The binder covers a largely helical surface of a bacterial GIY-YIG nuclease, where a hydrophobic patch bordered by charged residues lies beside the end of the chain.

Target sequence: MGTRCYYVYILASKIGGTLYIGVTNDLIRRVAKHKLQLVESFTKEYGVVKLVYFEQFDDPENAIKREKRLKKWKRDWKIALIEKDNPDWNDPYSEIAGPP

Starting design, an 81-residue minibinder: MTEADVLRELRRIAREARNPEELLEAVIRLLRAIQADGRRTGDRRREKRLFRLFMREADPILGRMSRAYARAVARARGEPQ

Computed backbone of the complex, before any changes:
């Protein structure tokens, strides 16, 4: 029984854009795949998706419960959650995936 | 652009990228090159083939980099693996 980390995360198409909520045990890889999938879009109008929020969990059941709860939240509640500690909707991917 | 070109570039990227951010930037550049080639030639069938190959081959590269990087970060912080 390993001590793996689990993440609930929110992606945004842009500041104030469409929100996507997910759960993963590999945040760096999952966000990279999302970014690649949008770049391959048939319309070619997408190229960037922003990681705007994430939470870490030790227990996958708690992560899954949190993800399901957040999916049911009103949009304004999700925005408030993002903006509490990330008012500018910055994407921390370079900080978590870039040079140490 | 050919399937061999895509594979060669992915292998080079996998060897040269030092962290997941560099890897992602490099594979996005390759993906955009595939798209530009499809626009230039008008060959949508080849573009789809190259894209499917790209996604199939890039995924395990991303996974290996993410895992290696996570282990390196954990060691630097003194965290359990």
């Amino acid at each position: 029984m390993g001590t793996r980390c689990y993440y609930v995360y929110i992606l945004a198409s842009k500041i104030g854009g469409t929100l996507y909520i997910g759960v993963t045990n590999d945040l760096i890889r999952r966000v990279a795949k999302h970014k690649l999938q949008l770049v391959e879009s048939f319309t070619k109008e997408y190229g960037v998706v922003k990681l705007v929020y994430f939470e870490q969990f030790d227990d996958p059941e708690n992560a899954i419960k949190r993800e399901k709860r957040l999916k049911k939240w009103k949009r304004d509640w999700k925005i408030a959650l993002i903006e509490k500690d990330n008012p500018d909707w910055n994407d921390p991917y370079s900080e978590i995936a870039g040079p140490p | 652009m050919t399937e061999a070109d895509v594979l060669r570039e992915l292998r080079r990227i996998a060897r040269e990228a030092r962290n997941p951010e560099e890897l992602l930037e490099a594979v996005i550049r390759l993906l955009r090159a595939i798209q530009a080639d499809g626009r230039r030639t008008g060959d949508r069938r080849r573009e789809k083939r190259l894209f499917r190959l790209f996604m199939r081959e890039a995924d395990p590269i991303l996974g290996r980099m993410s895992r290696a990087y996570a282990r390196a970060v954990a060691r630097a912080r003194g965290e359990p693996q």

All structures and changes in binding described here are computed, and none has been checked by experiment.

The binder meets this surface mainly through helices 2 and 3. At the center, binder L24 rests against target A32, K35, L36 and Y93, while binder V27, F54 and M55 gather around target L36. Binder D59 forms salt bridges with target R29 and K33. At one end, binder N19, P20, E21 and Y69 meet the target's tail around A97 and G98; at the other, binder L31 and Q35 reach target V39. From here on, residues belong to the binder unless marked as the target's. Each variant is built on and compared with the working design, meaning the best so far.

E21M is flagged as making little difference to predicted affinity. On helix 2, E21 lies against target S94, A97 and G98, and methionine trades target G98 for target Y93. Both keep a backbone-to-backbone hydrogen bond with target A97, which needs no particular side-chain group and may explain the tolerance. The starting design remains the working design.

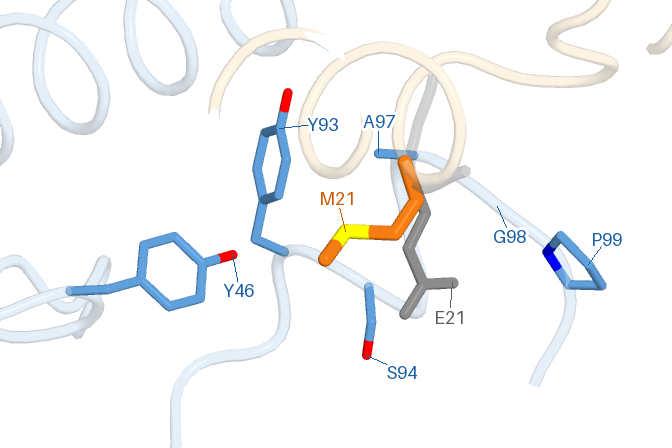
E21M is shown with the old side chain in gray, the new one in orange, and target residues including Y93, S94, A97 and G98 in blue. The close-ups each come from a single predicted structure, whose polar contacts are dashed; the discussion ignores those that don't recur across predictions.

For binding to the target, R39E is predicted to be inconsequential. Neither arginine nor glutamate at this helix 2 position holds a lasting contact with the target, which probably explains why even a charge reversal matters so little. It is not kept.

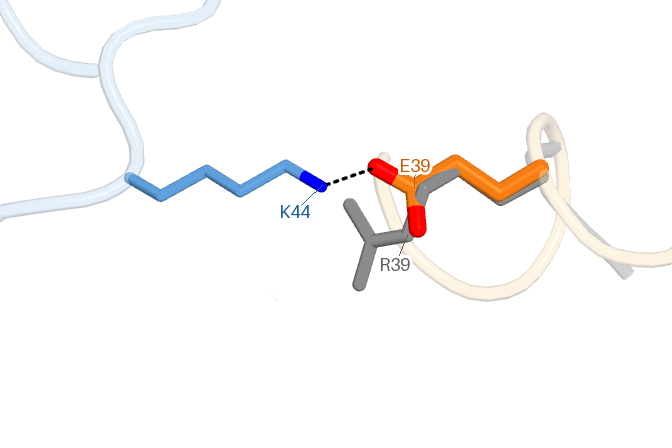
R39E is shown with target K44.

The S66Y variant's modelled binding falls far below the working design's. S66, on helix 3, hydrogen-bonds to target D26, and with tyrosine there the binder cannot be placed reliably. A large ring probably does not fit where serine does, and it would carry the hydroxyl well beyond its original position.

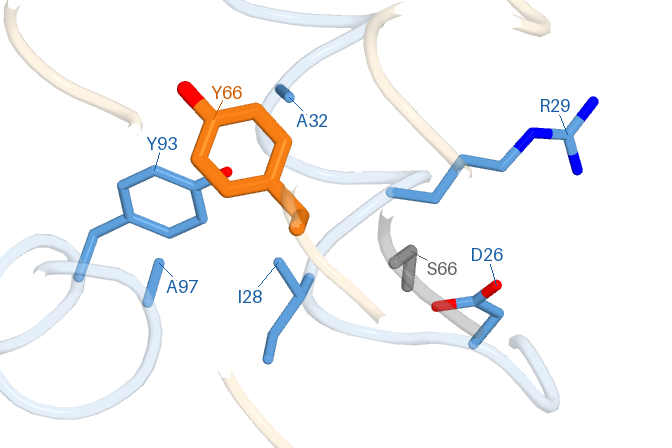
S66Y is shown with target D26, I28, R29 and A32.

E21D with L62R is flagged for a large predicted affinity loss. E21 normally lies along the target's tail and L62 against target A32, but the variant has no dependable bound arrangement. Arginine would put a long, charged chain against a small nonpolar residue, a plausible cause, although the shorter acid at position 21 may contribute.

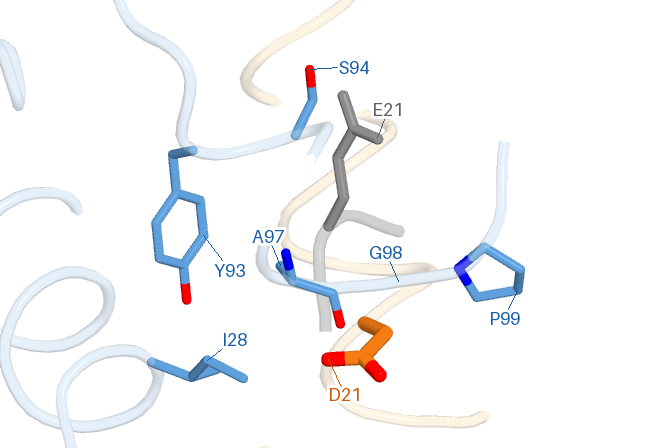
E21D is shown with target S94, A97 and G98.

Combining F51H with S66L is predicted to be very harmful to binding. F51 leans on target E40 in the working design, and no trustworthy complex emerges to show what the new residues do. Leucine at 66 cannot hydrogen-bond to target D26 and, like tyrosine, is bulkier than serine. That fits a preference for a small polar residue, though F51H is not tested separately.

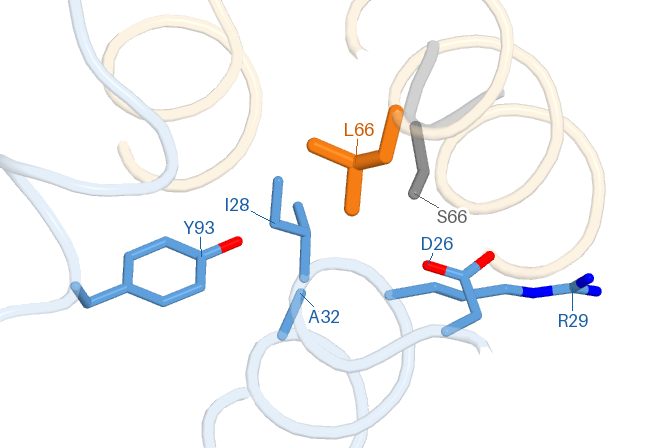
S66L is shown near target D26, I28 and R29, with the variant laid onto the earlier design's pose.

The L62Q variant is expected to underperform the working design by a wide margin. Leucine covers target A32 from helix 3, whereas glutamine leaves the binder's placement uncertain. The two side chains are of similar size, so polarity is the likely problem: an amide facing alanine's methyl group finds no partner to replace the water it sheds.

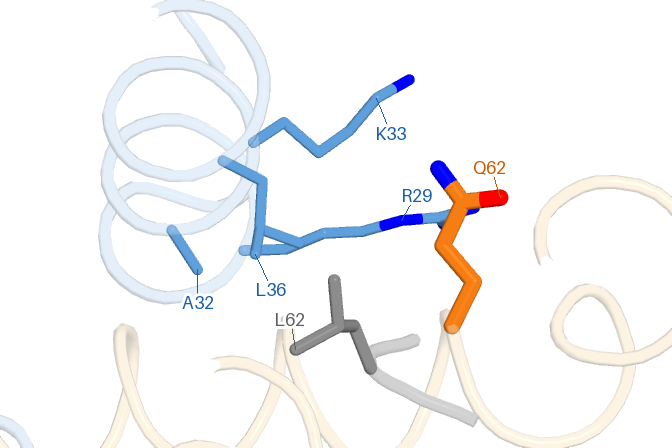
L62Q is overlaid on the earlier design's pose, beside target R29, A32, K33 and L36.

R32E with R67P draws a flag for a steep drop in computed affinity. R32 only grazes target Y46 and G47, R67 has no stable partner, and the variant gives no reliable complex, so contacts explain little. Proline lacks a backbone amide hydrogen and could distort helix 3 right beside S66, but the effects of the two mutations cannot be separated.

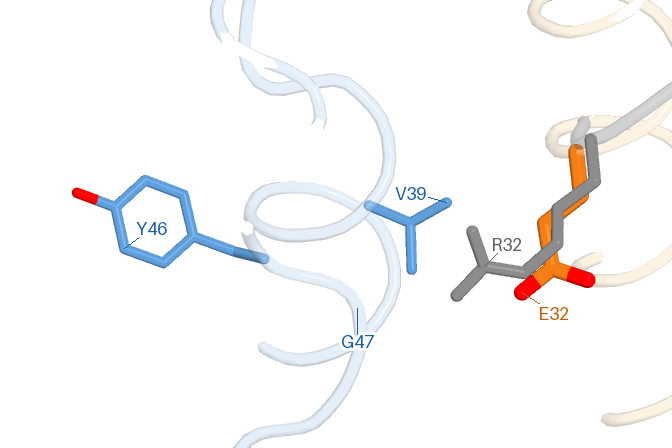
R32E is overlaid on the earlier design's pose, near target V39, Y46 and G47.

For modelled binding, N19E is severely harmful. N19 sits in the loop before helix 2 and touches target G98; with glutamate, the binder has no well-defined position. That modest contact does not account for so large a loss. Asparagine often caps the start of a helix, so one possibility is that it steadies the neighboring P20 and E21.

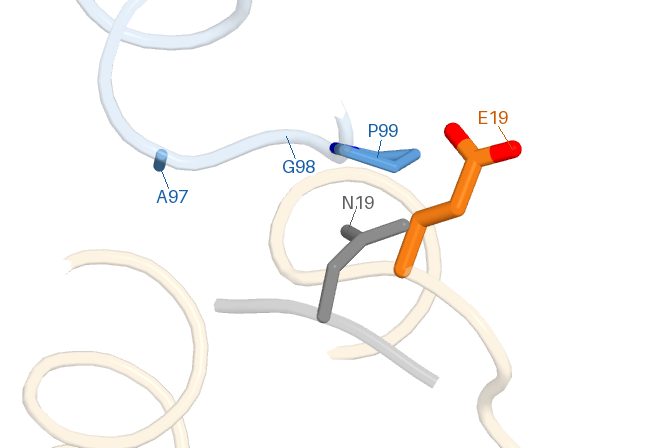
N19E is shown with target A97, G98 and P99.

The variant carrying E21Q and I28M outperforms the working design in predicted binding. Q21 keeps the contacts with target S94 and A97, including the backbone hydrogen bond, and lets go of target G98. Further along helix 2, binder I28 only brushes target L36, while methionine lightly reaches target K35 and G47 as well. Removing a charge and adding a flexible nonpolar chain could each help, even though L31 loses touch with target E40. Both mutations enter the working design.

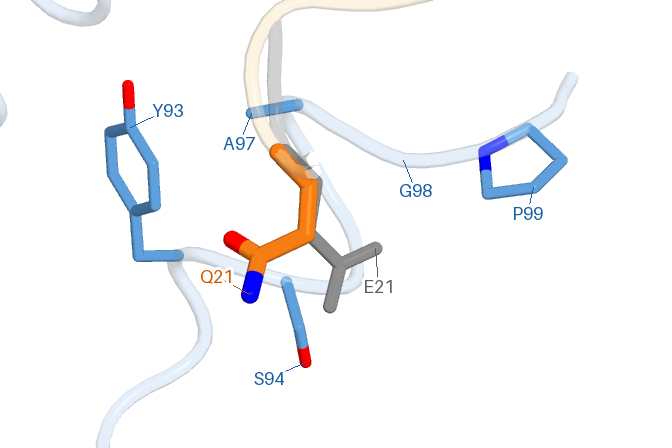
E21Q is shown with target Y93, S94, A97 and G98.

M28I with K48R is flagged for a predicted affinity loss. Restoring isoleucine gives up the light contacts with target K35 and G47, while position 48, on helix 3, has no steady partner as either lysine or arginine. This suggests that methionine's reach is useful, although an indirect effect of K48R remains possible. M28 stays.

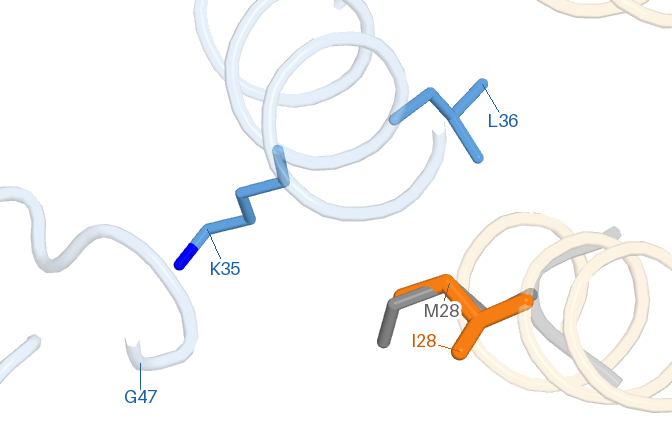
M28I is shown with target K35, L36 and G47.

Pairing Q21E with F51I is computed to harm binding. Glutamate regains target G98, isoleucine reaches target E40 where F51 now has no lasting contact, and L31 also recovers target E40. The added contacts do not explain a worse result. A preference for a neutral amide over glutamate at 21 would fit, but F51I could also be responsible.

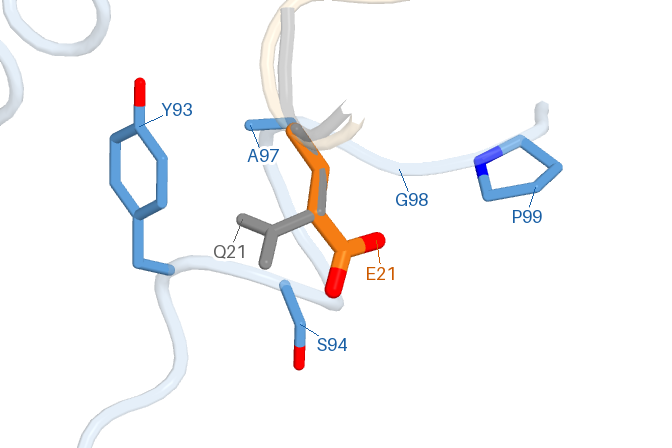
Q21E is shown with target S94, A97 and G98.

The L24A and F54D variant trails the working design badly in predicted binding. L24 fills the space among target A32, K35, L36 and Y93, and F54 presses on target L36. No credible complex is found once they are replaced. Alanine would leave a cavity and aspartate would put a charge into the hydrophobic center, and either might be enough.

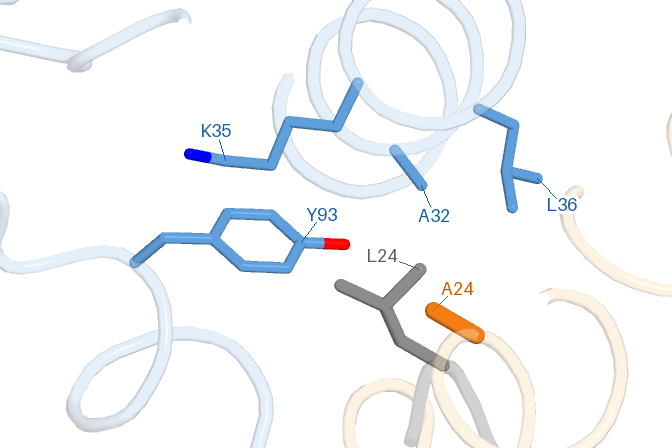
L24A is shown with target A32, K35, L36 and Y93.

M55T with G63F is flagged as roughly neutral for predicted affinity. On helix 3, position 55 shifts from target L36 to target L38, and phenylalanine lies against target R29, which glycine hardly reaches. F54 also slips off target L36. A gain at the rim may offset losses at the center, and the pair is not carried forward.

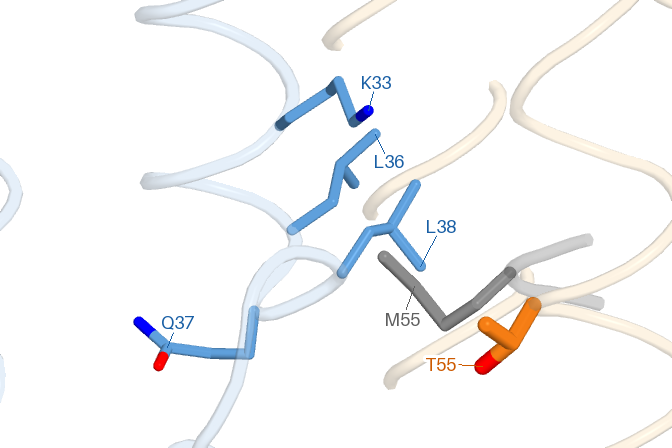
M55T is shown with target K33, L36, Q37 and L38.

For binding to the target, L24V with D59F is expected to be highly damaging. The variant cannot be positioned with confidence, so only the original contacts offer guidance. Phenylalanine cannot replace the salt bridges from D59 to target R29 and K33, and valine has less reach than leucine toward target A32 and Y93. How the loss divides between them is unknown.

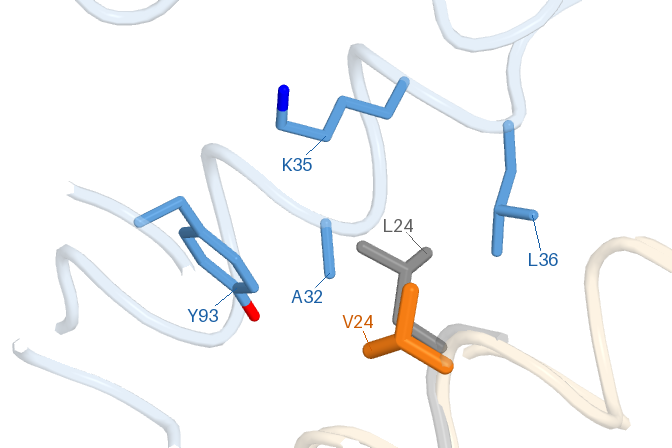
L24V is overlaid on the earlier design's pose, among target A32, K35, L36 and Y93.

The Y69H variant's computed binding surpasses the working design's. On helix 3, tyrosine touches target I28, A97, G98 and P100 and hydrogen-bonds to the backbone of target G98. Histidine keeps target A97 and P100 and bonds instead to the backbone of target I96. The smaller ring may place its polar group more favorably along the tail, despite touching less of the target. Y69H joins the working design.

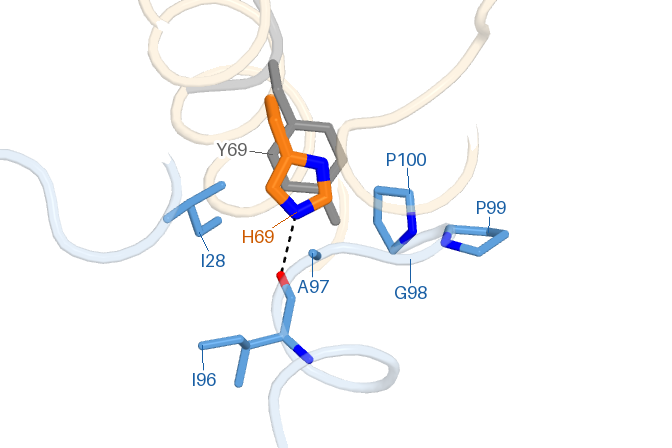
Y69H is shown with target I28, I96, A97, G98 and P100.

V27F with F51N is flagged for a predicted affinity gain. Position 27, on helix 2, still meets target L36, position 51 still meets target E40, and M55 now reaches target E40 too. Phenylalanine may cover the leucine more fully than valine, and asparagine may suit a charged neighbor better than a nonpolar ring does. Neither is tested alone, and both are carried forward.

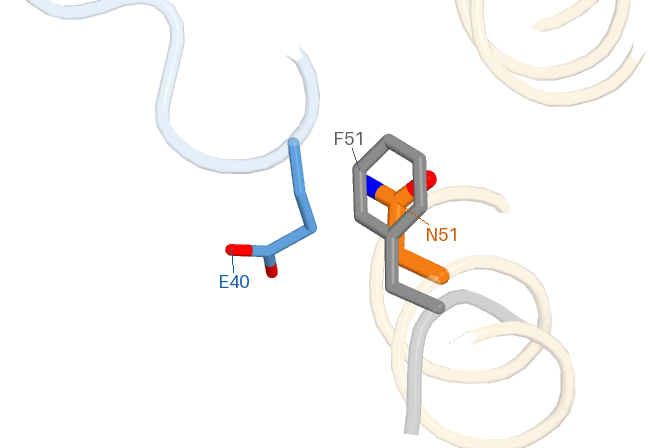
F51N is shown with target E40.

Together, P20I and H69F are predicted to be very detrimental to binding. Isoleucine retains proline's contacts with target I28 and A97. Phenylalanine touches those same residues but cannot make histidine's hydrogen bond to target I96. Q21 also loses target A97, backbone bond included, and V73 leaves target P100. The hold on the tail appears to loosen, whether from losing proline's rigidity, histidine's bond or both.

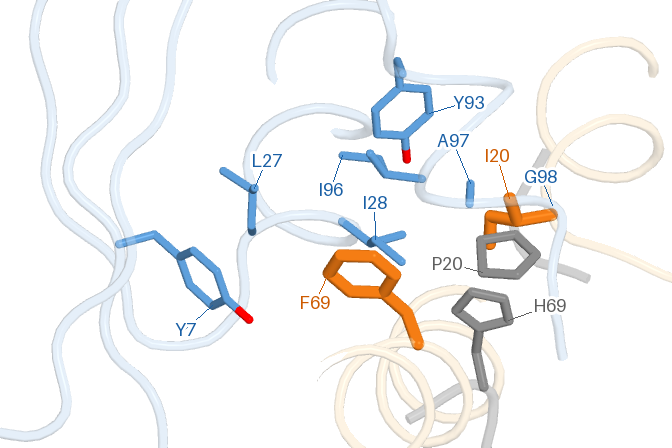
H69F and P20I are shown with target I28, Y93, I96, A97 and G98.

The variant with Q21H and H69I falls far short of the working design in modelled binding. H21 preserves glutamine's contacts and the backbone bond to target A97. I69, however, has no steady contact: the bond to target I96 is gone, and V73 again parts from target P100. Position 69 is the likelier cause, although neither replacement of H69 is tested alone.

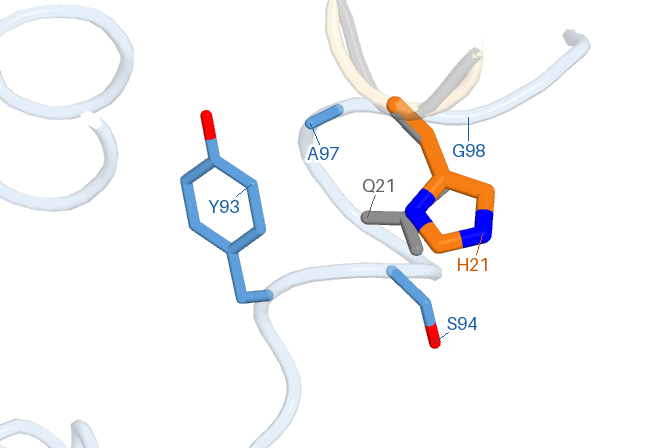
Q21H is shown with target Y93, S94, A97 and G98.

L31V with Q35M is flagged as leaving expected affinity about the same. On helix 2, L31 spans target L36, V39 and E40, whereas valine reaches only target V39. Q35 touches target F42 and hydrogen-bonds to the backbone of target V39, while methionine simply rests against that valine. M55 also loses target E40. This edge may be forgiving, or the new nonpolar contact may compensate. The working design is unchanged.

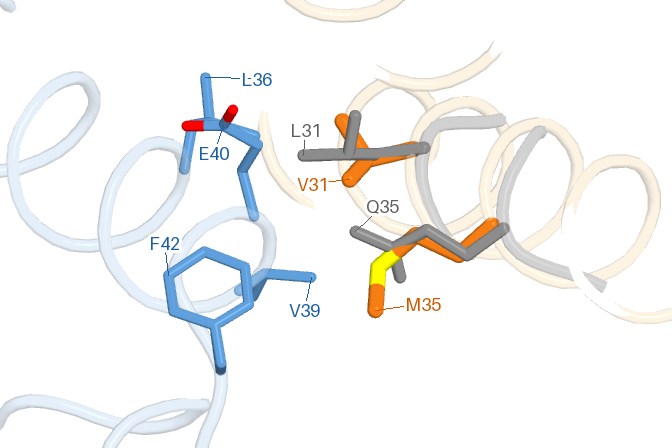
L31V and Q35M are shown with target L36, V39, E40 and F42.

The best design of the series carries E21Q, V27F, I28M, F51N and Y69H, and is predicted to bind far better than the starting design.

Final sequence: MTEADVLRELRRIAREARNPQELLEAFMRLLRAIQADGRRTGDRRREKRLNRLFMREADPILGRMSRAHARAVARARGEPQ

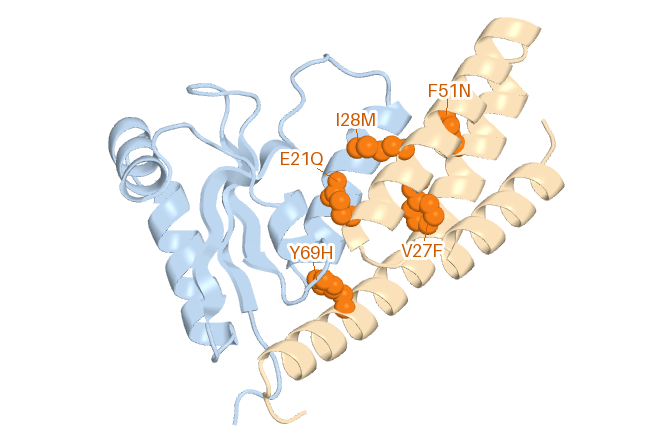
The whole final complex is shown with the target in pale blue, the binder in pale orange and the side chains that differ from the start as orange spheres.

The predictions favor a binder that covers target A32 and L36 with substantial nonpolar side chains: leucine at 24 and 62, phenylalanine at 27 and 54, and methionine at 28, which in the final complex rests against target K35 and V39. Of these, only L62 is supported by a single mutation. Around that center they favor polar partners, with S66 bonding to target D26 and, on the weaker evidence of paired mutations, D59 facing target R29 and K33 and N51 beside target E40.

Along the target's tail, the preference is for hydrogen bonds to the backbone, from histidine at 69 to target I96 and from the main chain of Q21 to target A97, with N19 and P20 left in place. Position 39 tolerates a charge reversal, and the pairs tried at 31 and 35 and at 55 and 63 change little. The predictions argue against bulk at 66, a polar residue at 62 and glutamate at 19. With less certainty about the individual causes, they also disfavor shrinking L24, charging position 54, removing the acid at 59, putting proline into helix 3 and giving position 69 a side chain that cannot hydrogen-bond.